A methionine on a helix of the target, a PIN domain-containing protein, lay beneath three strands of a 63-residue minibinder. Beside it were other nonpolar side chains, and farther along the site were two aspartates and a glutamate.

Target sequence: MIAVLDTSAAVEIVLQRKSSAKFSQIIMQADLVLAPTLLIAEAANVFWKYQKLADYPYAHCEKMIEQAIALPDEYINEHELYLEAFKLGCELNHPVYDALFLVLARRNNAQLLTMDKKLIVAANKIGVESLN

Starting binder sequence: LETRVNLNVKVKIGNVLTVAKFEILPSEPEKTIEEEKALAKELSGDGKPQVKVREKVFIVEVN

A model of the two together, with the target as the first chain:
Amino acid sequence: MIAVLDTSAAVEIVLQRKSSAKFSQIIMQADLVLAPTLLIAEAANVFWKYQKLADYPYAHCEKMIEQAIALPDEYINEHELYLEAFKLGCELNHPVYDALFLVLARRNNAQLLTMDKKLIVAANKIGVESLN
Amino acid sequence: LETRVNLNVKVKIGNVLTVAKFEILPSEPEKTIEEEKALAKELSGDGKPQVKVREKVFIVEVN
């Protein structure tokens, strides 16, 4: 089974929140875990907010980014995905950033790992299996 | 031409997942895998670590 890891699920794992165990088990069972390279920038931005707004130590935030971006086995460059993601975003009236994850999952017949309920709804519309 | 492997070592102890990535020569992956498994056992104490290794081979041209 192939999994596509969304930023919200990566953050859930790194912060050891309530759904972390479920996502971690799927990552251990998957043959391949994929993500668009966008996950790197999004994860960095999430933990940048933690240092800026929640007074997390700088070194701790760096470590959490490193942990989050280490979770995928392979990254797929946005240059390979962007046009199909734009088309899908137009069809679903959904942001292109999220559509990158949906496209990658659809191409690979992968399970989408995300905490985002709107993204789960979009995934179901196009036949992408998701886990919440 | 130089062939290298990328080892993605995933270690789960209880609810905690850790991932370590290594870039090594193909002649040495077994040693690295055994060392990571031994470390996982040491860190788990009486726990039951789950260890998964994914190997990806790539070719690097060296001039």

All structures and effects on binding described here were computed, and none was measured in an experiment.

In the starting model, that methionine, Met28, touched binder Lys10 and Lys12 on the first strand, Leu17 on the second and Lys52 on the third. The target's Ile27, Ala70 and Leu71 extended the nonpolar surface, while its Asp31, Asp73 and Glu74 made up the acidic side.

The first variant changed binder Lys10 to Tyr and Leu17 to Trp. Both had rested on target Ile27 and Met28, with the lysine also forming a salt bridge to Asp73 and the leucine reaching Ser24 and Leu71. The result was a large predicted loss. No reliable pose emerged, and either the missing charge or the bulk of two aromatic side chains could have been responsible.

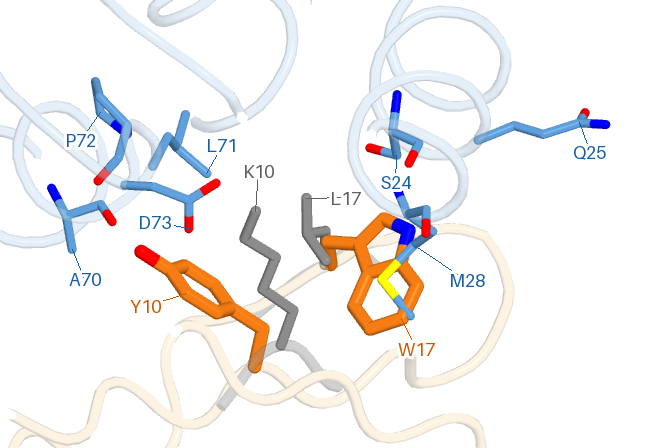
Lys10 to Tyr and Leu17 to Trp overlaid on the earlier pose near target Met28, Leu71 and Asp73, with old side chains gray, new ones orange and target residues blue. Here and below, any dashes link polar atoms that lie close in one sampled model; the text counts only contacts that most of the models share.

Binder Arg54 to Tyr was tried alone. From the third strand, the arginine had paired with target Glu74, hydrogen-bonded to the Asp31 backbone and lain against Leu32 and Asp73. This variant was expected to be a much weaker binder than the start. It could not be placed with confidence, which suggested that the starting interface depended on the arginine's polar contacts.

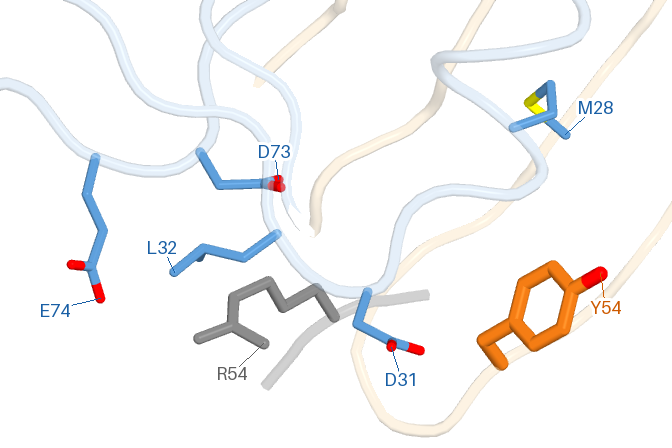
Arg54 to Tyr laid onto the earlier pose, near target Asp31, Leu32, Asp73 and Glu74.

Next came binder Asn8 to Tyr with Gln50 to Ile. The first-strand asparagine had hydrogen-bonded to target Asp73, whereas the third-strand glutamine only grazed Met28. A large predicted loss followed, and the binding geometry was uncertain. Tyrosine may have been too long to reproduce the asparagine's hydrogen bond, though the two changes were not separated.

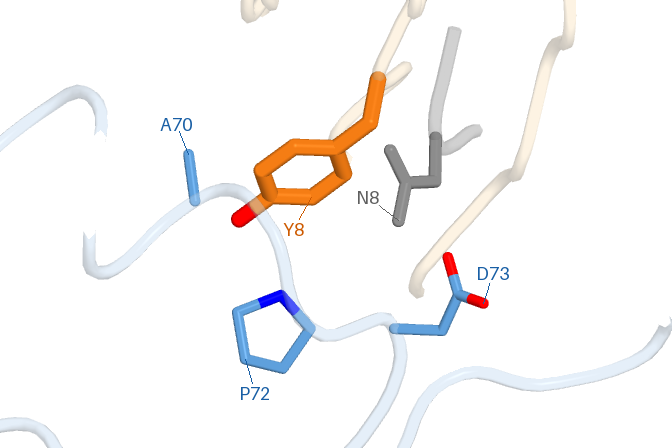
Asn8 to Tyr beside target Ala70, Pro72 and Asp73.

Binder Asn15 to Phe altered a loop residue touching target Ala21, and the accompanying Lys56 to Arg altered a third-strand residue salt-bridged to target Glu74. Together they gave a large predicted loss, without a dependable pose. Arginine preserved the charge, so its different shape or the new ring in the loop seemed the likelier cause.

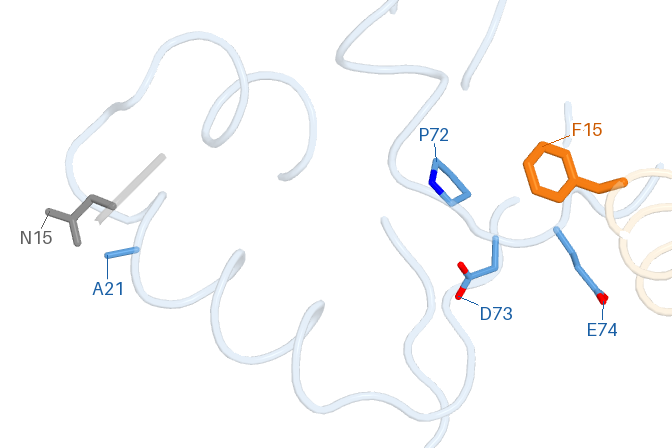
Asn15 to Phe superimposed on the earlier pose, with target Ala21, Asp73 and Glu74.

Binder Arg54 to Asn and Lys56 to Tyr replaced both residues that formed salt bridges with target Glu74. Much weaker binding was expected, and the start remained the best design so far. The complex had no well-defined arrangement, plausibly because the glutamate had lost both positive partners.

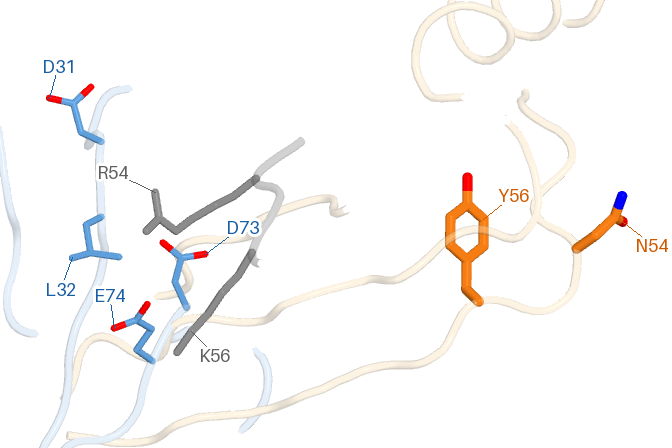
Arg54 to Asn and Lys56 to Tyr on the earlier pose, near target Asp31, Asp73 and Glu74.

Binder Lys12 to Leu changed a side chain lying against target Ser24 and Met28. This produced a predicted gain, and the variant became the best design so far. Leucine touched the same two residues, and binder Lys52 added a hydrogen bond to the backbone of target Ile27. The old lysine had made no salt bridge, so leucine probably covered this part of the helix without the cost of partly burying a charge.

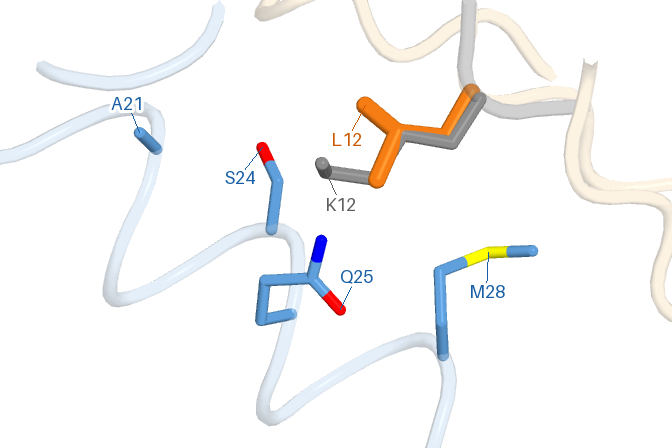
Lys12 to Leu beside target Ala21, Ser24, Gln25 and Met28.

With Leu12 carried forward, binder Leu17 to Met was combined with Arg54 to Glu. Leu17 had contacted target Ile13, Ser24, Ile27 and Leu71, while Arg54 had touched Asp73 and paired with Glu74. The predicted loss was large, and no trustworthy pose was found. A glutamate facing two target acids would probably be repelled, although the methionine may have contributed.

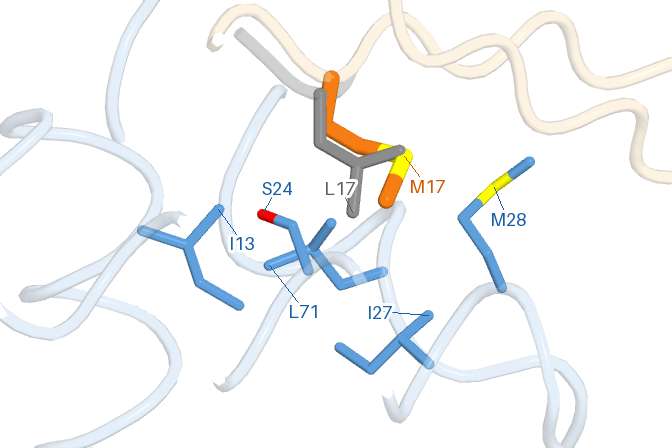
Leu17 to Met among target Ile13, Ser24, Ile27, Met28 and Leu71.

Another variant made binder Leu12 to Tyr and Val19 to Leu. The leucine had sat on target Ser24 and Met28, and the second-strand valine on Ala70 and Leu71. It was expected to be a far weaker binder than the best design so far. Its placement was unresolved, but both changes added bulk and might have held the sheet away from the target's helices.

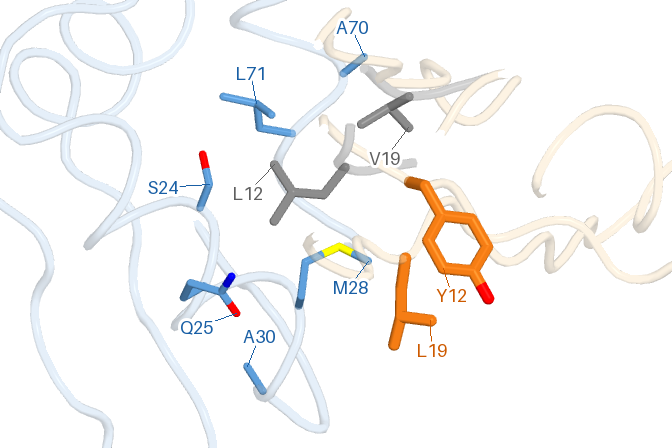
Leu12 to Tyr and Val19 to Leu overlaid on the earlier pose, near target Ser24, Met28, Ala70 and Leu71.

Binder Asn8 to Glu and Lys56 to Met replaced, respectively, a hydrogen-bond partner of target Asp73 and a salt-bridge partner of Glu74. The pair brought a large predicted loss and no convincing pose. Both changes made the binder more negative opposite an acidic surface, a likely source of the penalty.

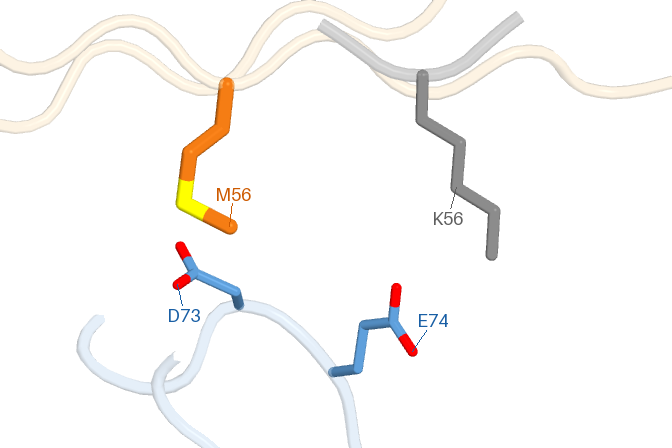
Lys56 to Met laid onto the earlier pose beside target Asp73 and Glu74.

Binder Val19 to Ile was then paired with Arg54 to Tyr. The valine had touched target Ala70 and Leu71, and the arginine Asp73 and Glu74. The variant was expected to be a stronger binder, and both changes were kept in the best design so far. Ile19 rested on target Leu71, while Tyr54 lay across Leu32, Asp73 and Glu74 and hydrogen-bonded to the glutamate. Binder Lys56 also settled against Glu74, though binder Lys10, Leu12 and Leu17 gave up some packing. The same tyrosine had caused a large predicted loss in the starting design, so its value apparently depended on Leu12, Ile19 or both.

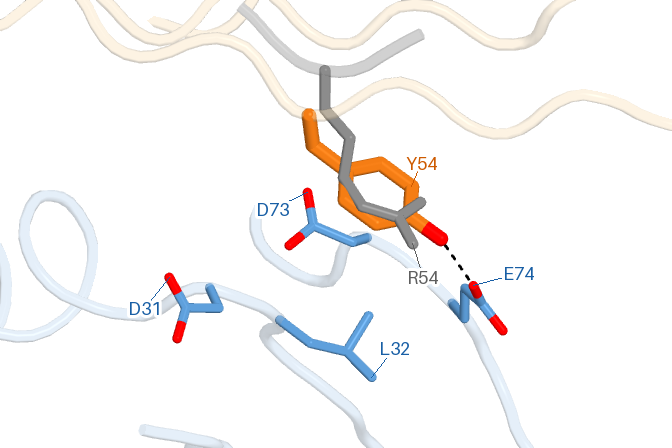
Arg54 to Tyr beside target Asp31, Leu32, Asp73 and Glu74.

On that background, binder Ile19 to Val accompanied Gln50 to Tyr. The isoleucine had contacted target Leu71, and the glutamine had only brushed Gln25 and Met28. A large predicted loss resulted. Yet Val19 reached target Ala70 as well as Leu71, and Tyr50 lay against Met28 and hydrogen-bonded to its backbone. Binder Lys52 lost a bond to the backbone of target Gln29, but the contacts did not readily explain so large a drop.

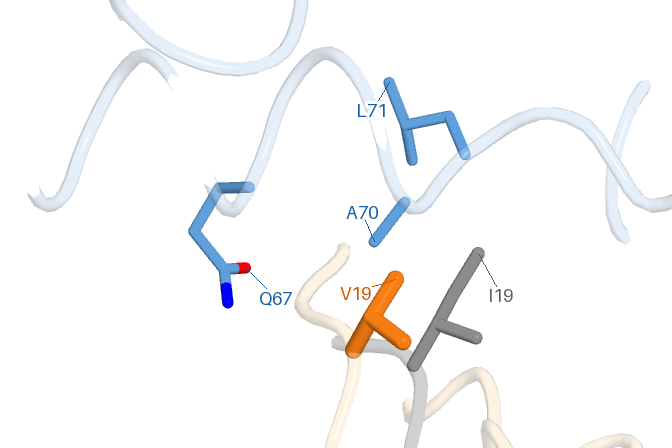
Ile19 to Val near target Gln67, Ala70 and Leu71.

Binder Gln50 to Ala and Lys52 to Val shortened two third-strand side chains. The glutamine was peripheral, but the lysine had leaned on target Met28, hydrogen-bonded to the backbones of Gln29 and Ala30, and paired with Asp31. Binding was expected to be much weaker, and the pose was indeterminate. Valine has neither the reach nor the charge for those polar contacts, which offered a plausible explanation.

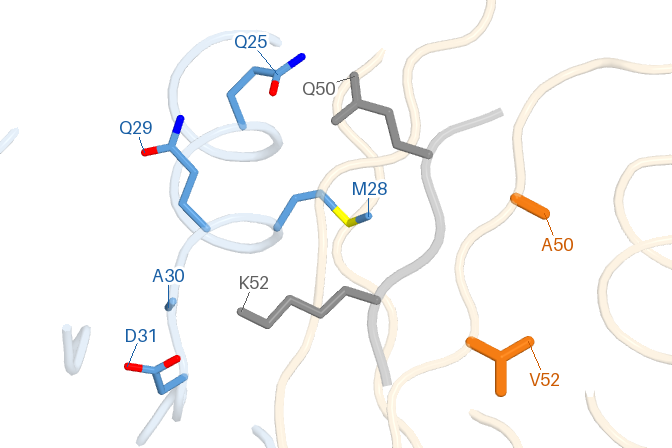
Gln50 to Ala and Lys52 to Val on the earlier pose, near target Met28, Gln29, Ala30 and Asp31.

Leu43 to Ala changed a residue in the binder's helix that had no persistent contact with the target. On its own it caused a large predicted loss. The binder could not be positioned reliably, perhaps because the smaller side chain altered how the helix supported the sheet.

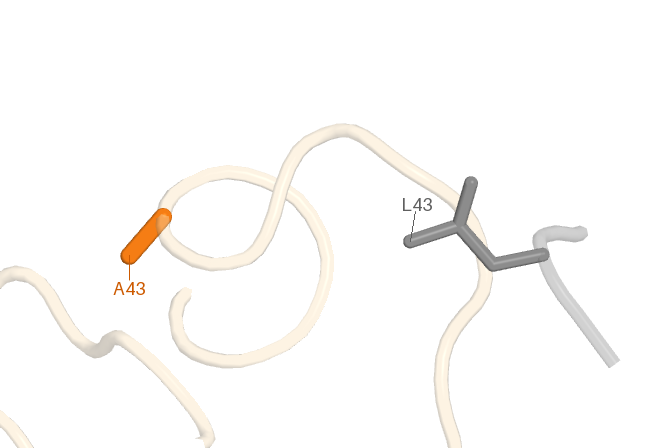
Leu43 to Ala overlaid on the earlier pose, with no target residue close enough to draw.

Binder Lys21 to Val was tested with Tyr54 to His. The second-strand lysine had touched target Ala70 and hydrogen-bonded to the backbones of Ala70 and Pro72, while the tyrosine had spanned Leu32, Asp73 and Glu74. This was expected to be a far weaker binder. Val21 still touched Ala70 but lacked the hydrogen bonds, and His54 kept the bond to Glu74 but missed Leu32. Either deficit could have mattered, as could the shift of binder Asn8 from target Asp73 to the Ala70 backbone.

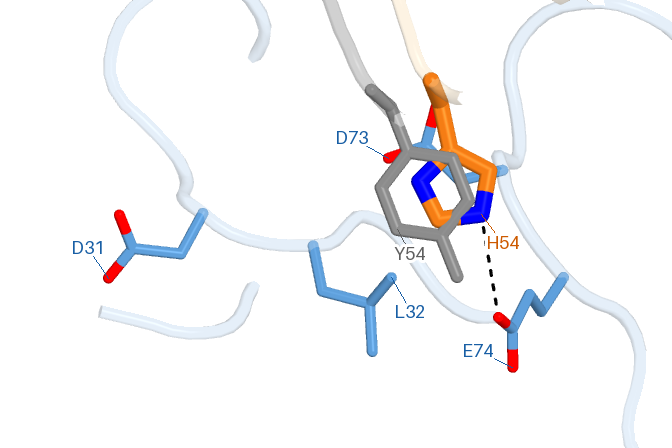
Tyr54 to His near target Asp31, Leu32, Asp73 and Glu74.

Binder Tyr54 to Gln, made alone, replaced the ring that lay over target Leu32, Asp73 and Glu74. The predicted loss was large. Glutamine hydrogen-bonded to the backbone of target Asp31 but retained none of the tyrosine's contacts, and binder Lys56 no longer packed against Glu74. A flexible neutral amide seemed a poor substitute for the ring's broad surface and its hydroxyl.

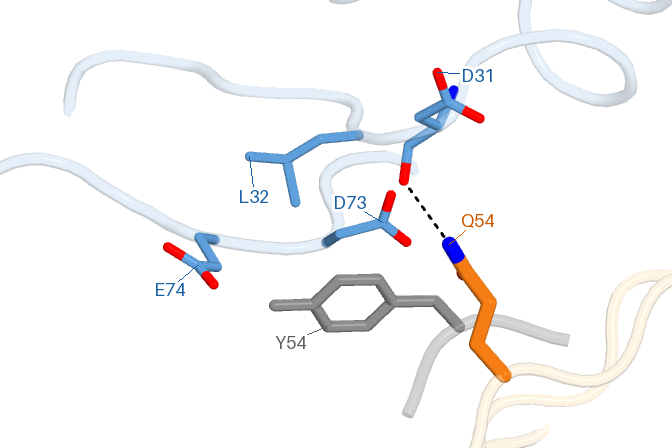
Tyr54 to Gln with target Asp31, Leu32, Asp73 and Glu74.

Pro29 to Val and Leu43 to Ala were made together in the binder's helix, where neither old residue had steadily touched the target. The outcome was a predicted gain, making this the best design so far. The new residues also stayed clear of the target, and the only contact difference, loss of the bond from binder Lys52 to the target's Gln29 backbone, did not explain the gain. Since Ala43 alone had been unfavorable, Val29 appeared to compensate, possibly because removing proline's backbone constraint let the helix settle differently.

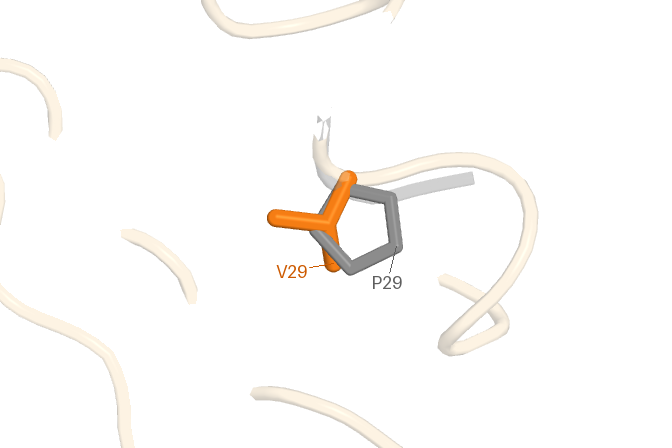
Pro29 to Val, with no target residue near enough to be shown.

With both helix changes retained, binder Leu17 to Met was joined by Val51 to Leu. The leucine had covered target Ser24, Ile27 and Met28, while the third-strand valine scarcely reached Met28. A weaker binder was expected. Both new side chains kept the old contacts, but binder Lys52 lost its salt bridge to target Asp31, and binder Asn15 left target Ala21. These losses may have outweighed the extra packing at binder positions 10, 12 and 19.

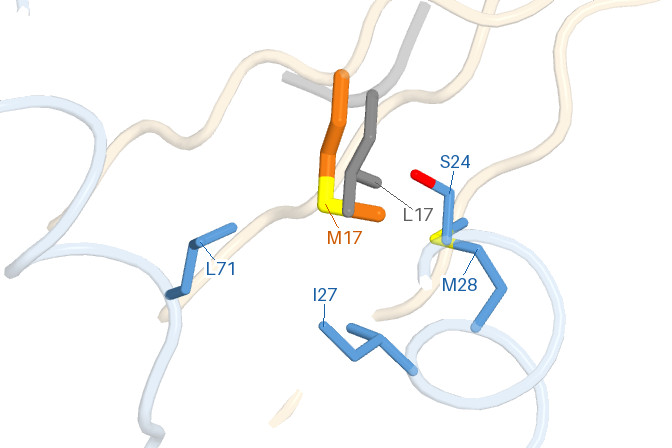
Leu17 to Met beside target Ser24, Ile27, Met28 and Leu71.

Binder Val16 to Ser was combined with Tyr54 to Gln. The second-strand valine had lightly touched target Gln16, and the tyrosine had covered Leu32, Asp73 and Glu74. The variant showed a predicted loss. Ser16 stayed marginal, Gln54 again bonded only to the target's Asp31 backbone, and binder Lys52 lost its salt bridge to that aspartate. Removal of the ring was the likelier cause, given its earlier effect alone.

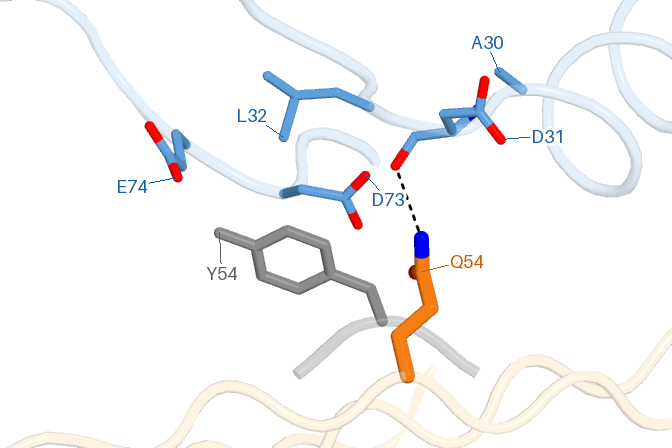
Tyr54 to Gln near target Ala30, Asp31, Leu32, Asp73 and Glu74.

Binder Ile19 to Val was tried with Gln50 to Glu, replacing one residue that rested on target Leu71 and another that skimmed Gln25 and Met28. The changes led to a large predicted loss. Val19 touched target Ala70 and Leu71, but Glu50 made no lasting contact. Binder Lys52 lost its packing on target Met28 and its salt bridge to Asp31, and binder Tyr54 left target Leu32. The new acid may have diverted the nearby lysine, although both variants that restored Val19 fared poorly, so the smaller side chain could also have been at fault.

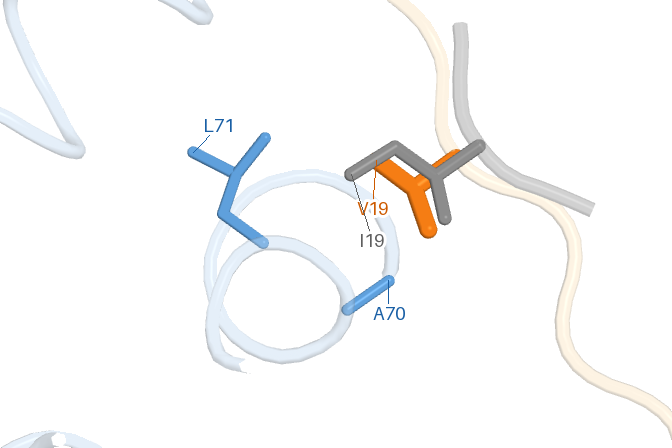
Ile19 to Val beside target Ala70 and Leu71.

The best design overall carried Lys12 to Leu, Val19 to Ile, Pro29 to Val, Leu43 to Ala and Arg54 to Tyr. It had a confidently modelled interface and was expected to be a much stronger binder than the start.

Final binder sequence: LETRVNLNVKVLIGNVLTIAKFEILPSEVEKTIEEEKALAKEASGDGKPQVKVYEKVFIVEVN

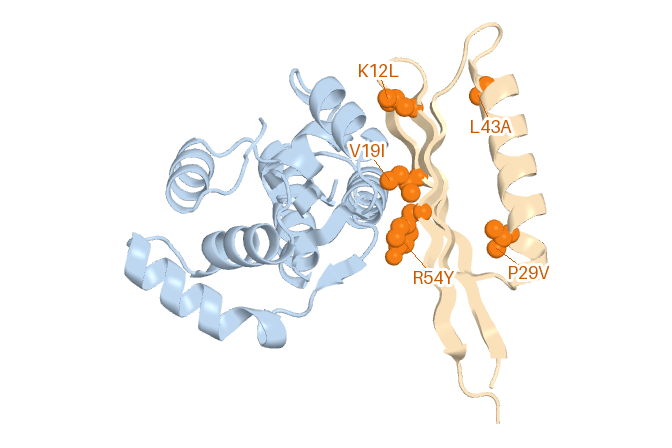
The whole final complex, with the target pale blue, the binder pale orange and side chains that differ from the start as orange spheres.

Against this target, the predictions favored a sheet with medium-sized aliphatic side chains facing the helices: binder Leu12 on target Met28, Leu17 on Ser24, Ile27 and Met28, and Ile19 on Leu71. Around these they favored positive charges and hydrogen-bond donors, with binder Asn8 and Lys10 at target Asp73, Lys52 at Asp31, Lys56 at Glu74, and Lys21 at the backbones of Ala70 and Pro72. Most of these positions were changed only in pairs, so their individual importance remained an inference. At binder position 54, a tyrosine spanning target Leu32, Asp73 and Glu74 was preferred once Leu12 and Ile19 were present, whereas arginine did much better in the starting design.

The predictions went against variants that put acids or fewer positive charges opposite the acidic side, apart from that tyrosine, and against those with aromatic rings at binder positions 8, 10, 12, 15, 17 or 50. They also disfavored glutamine at position 54, and Ala43 without Val29. Added contacts alone did not ensure a predicted gain, and the worth of a change could depend on other binder residues, even ones away from the interface.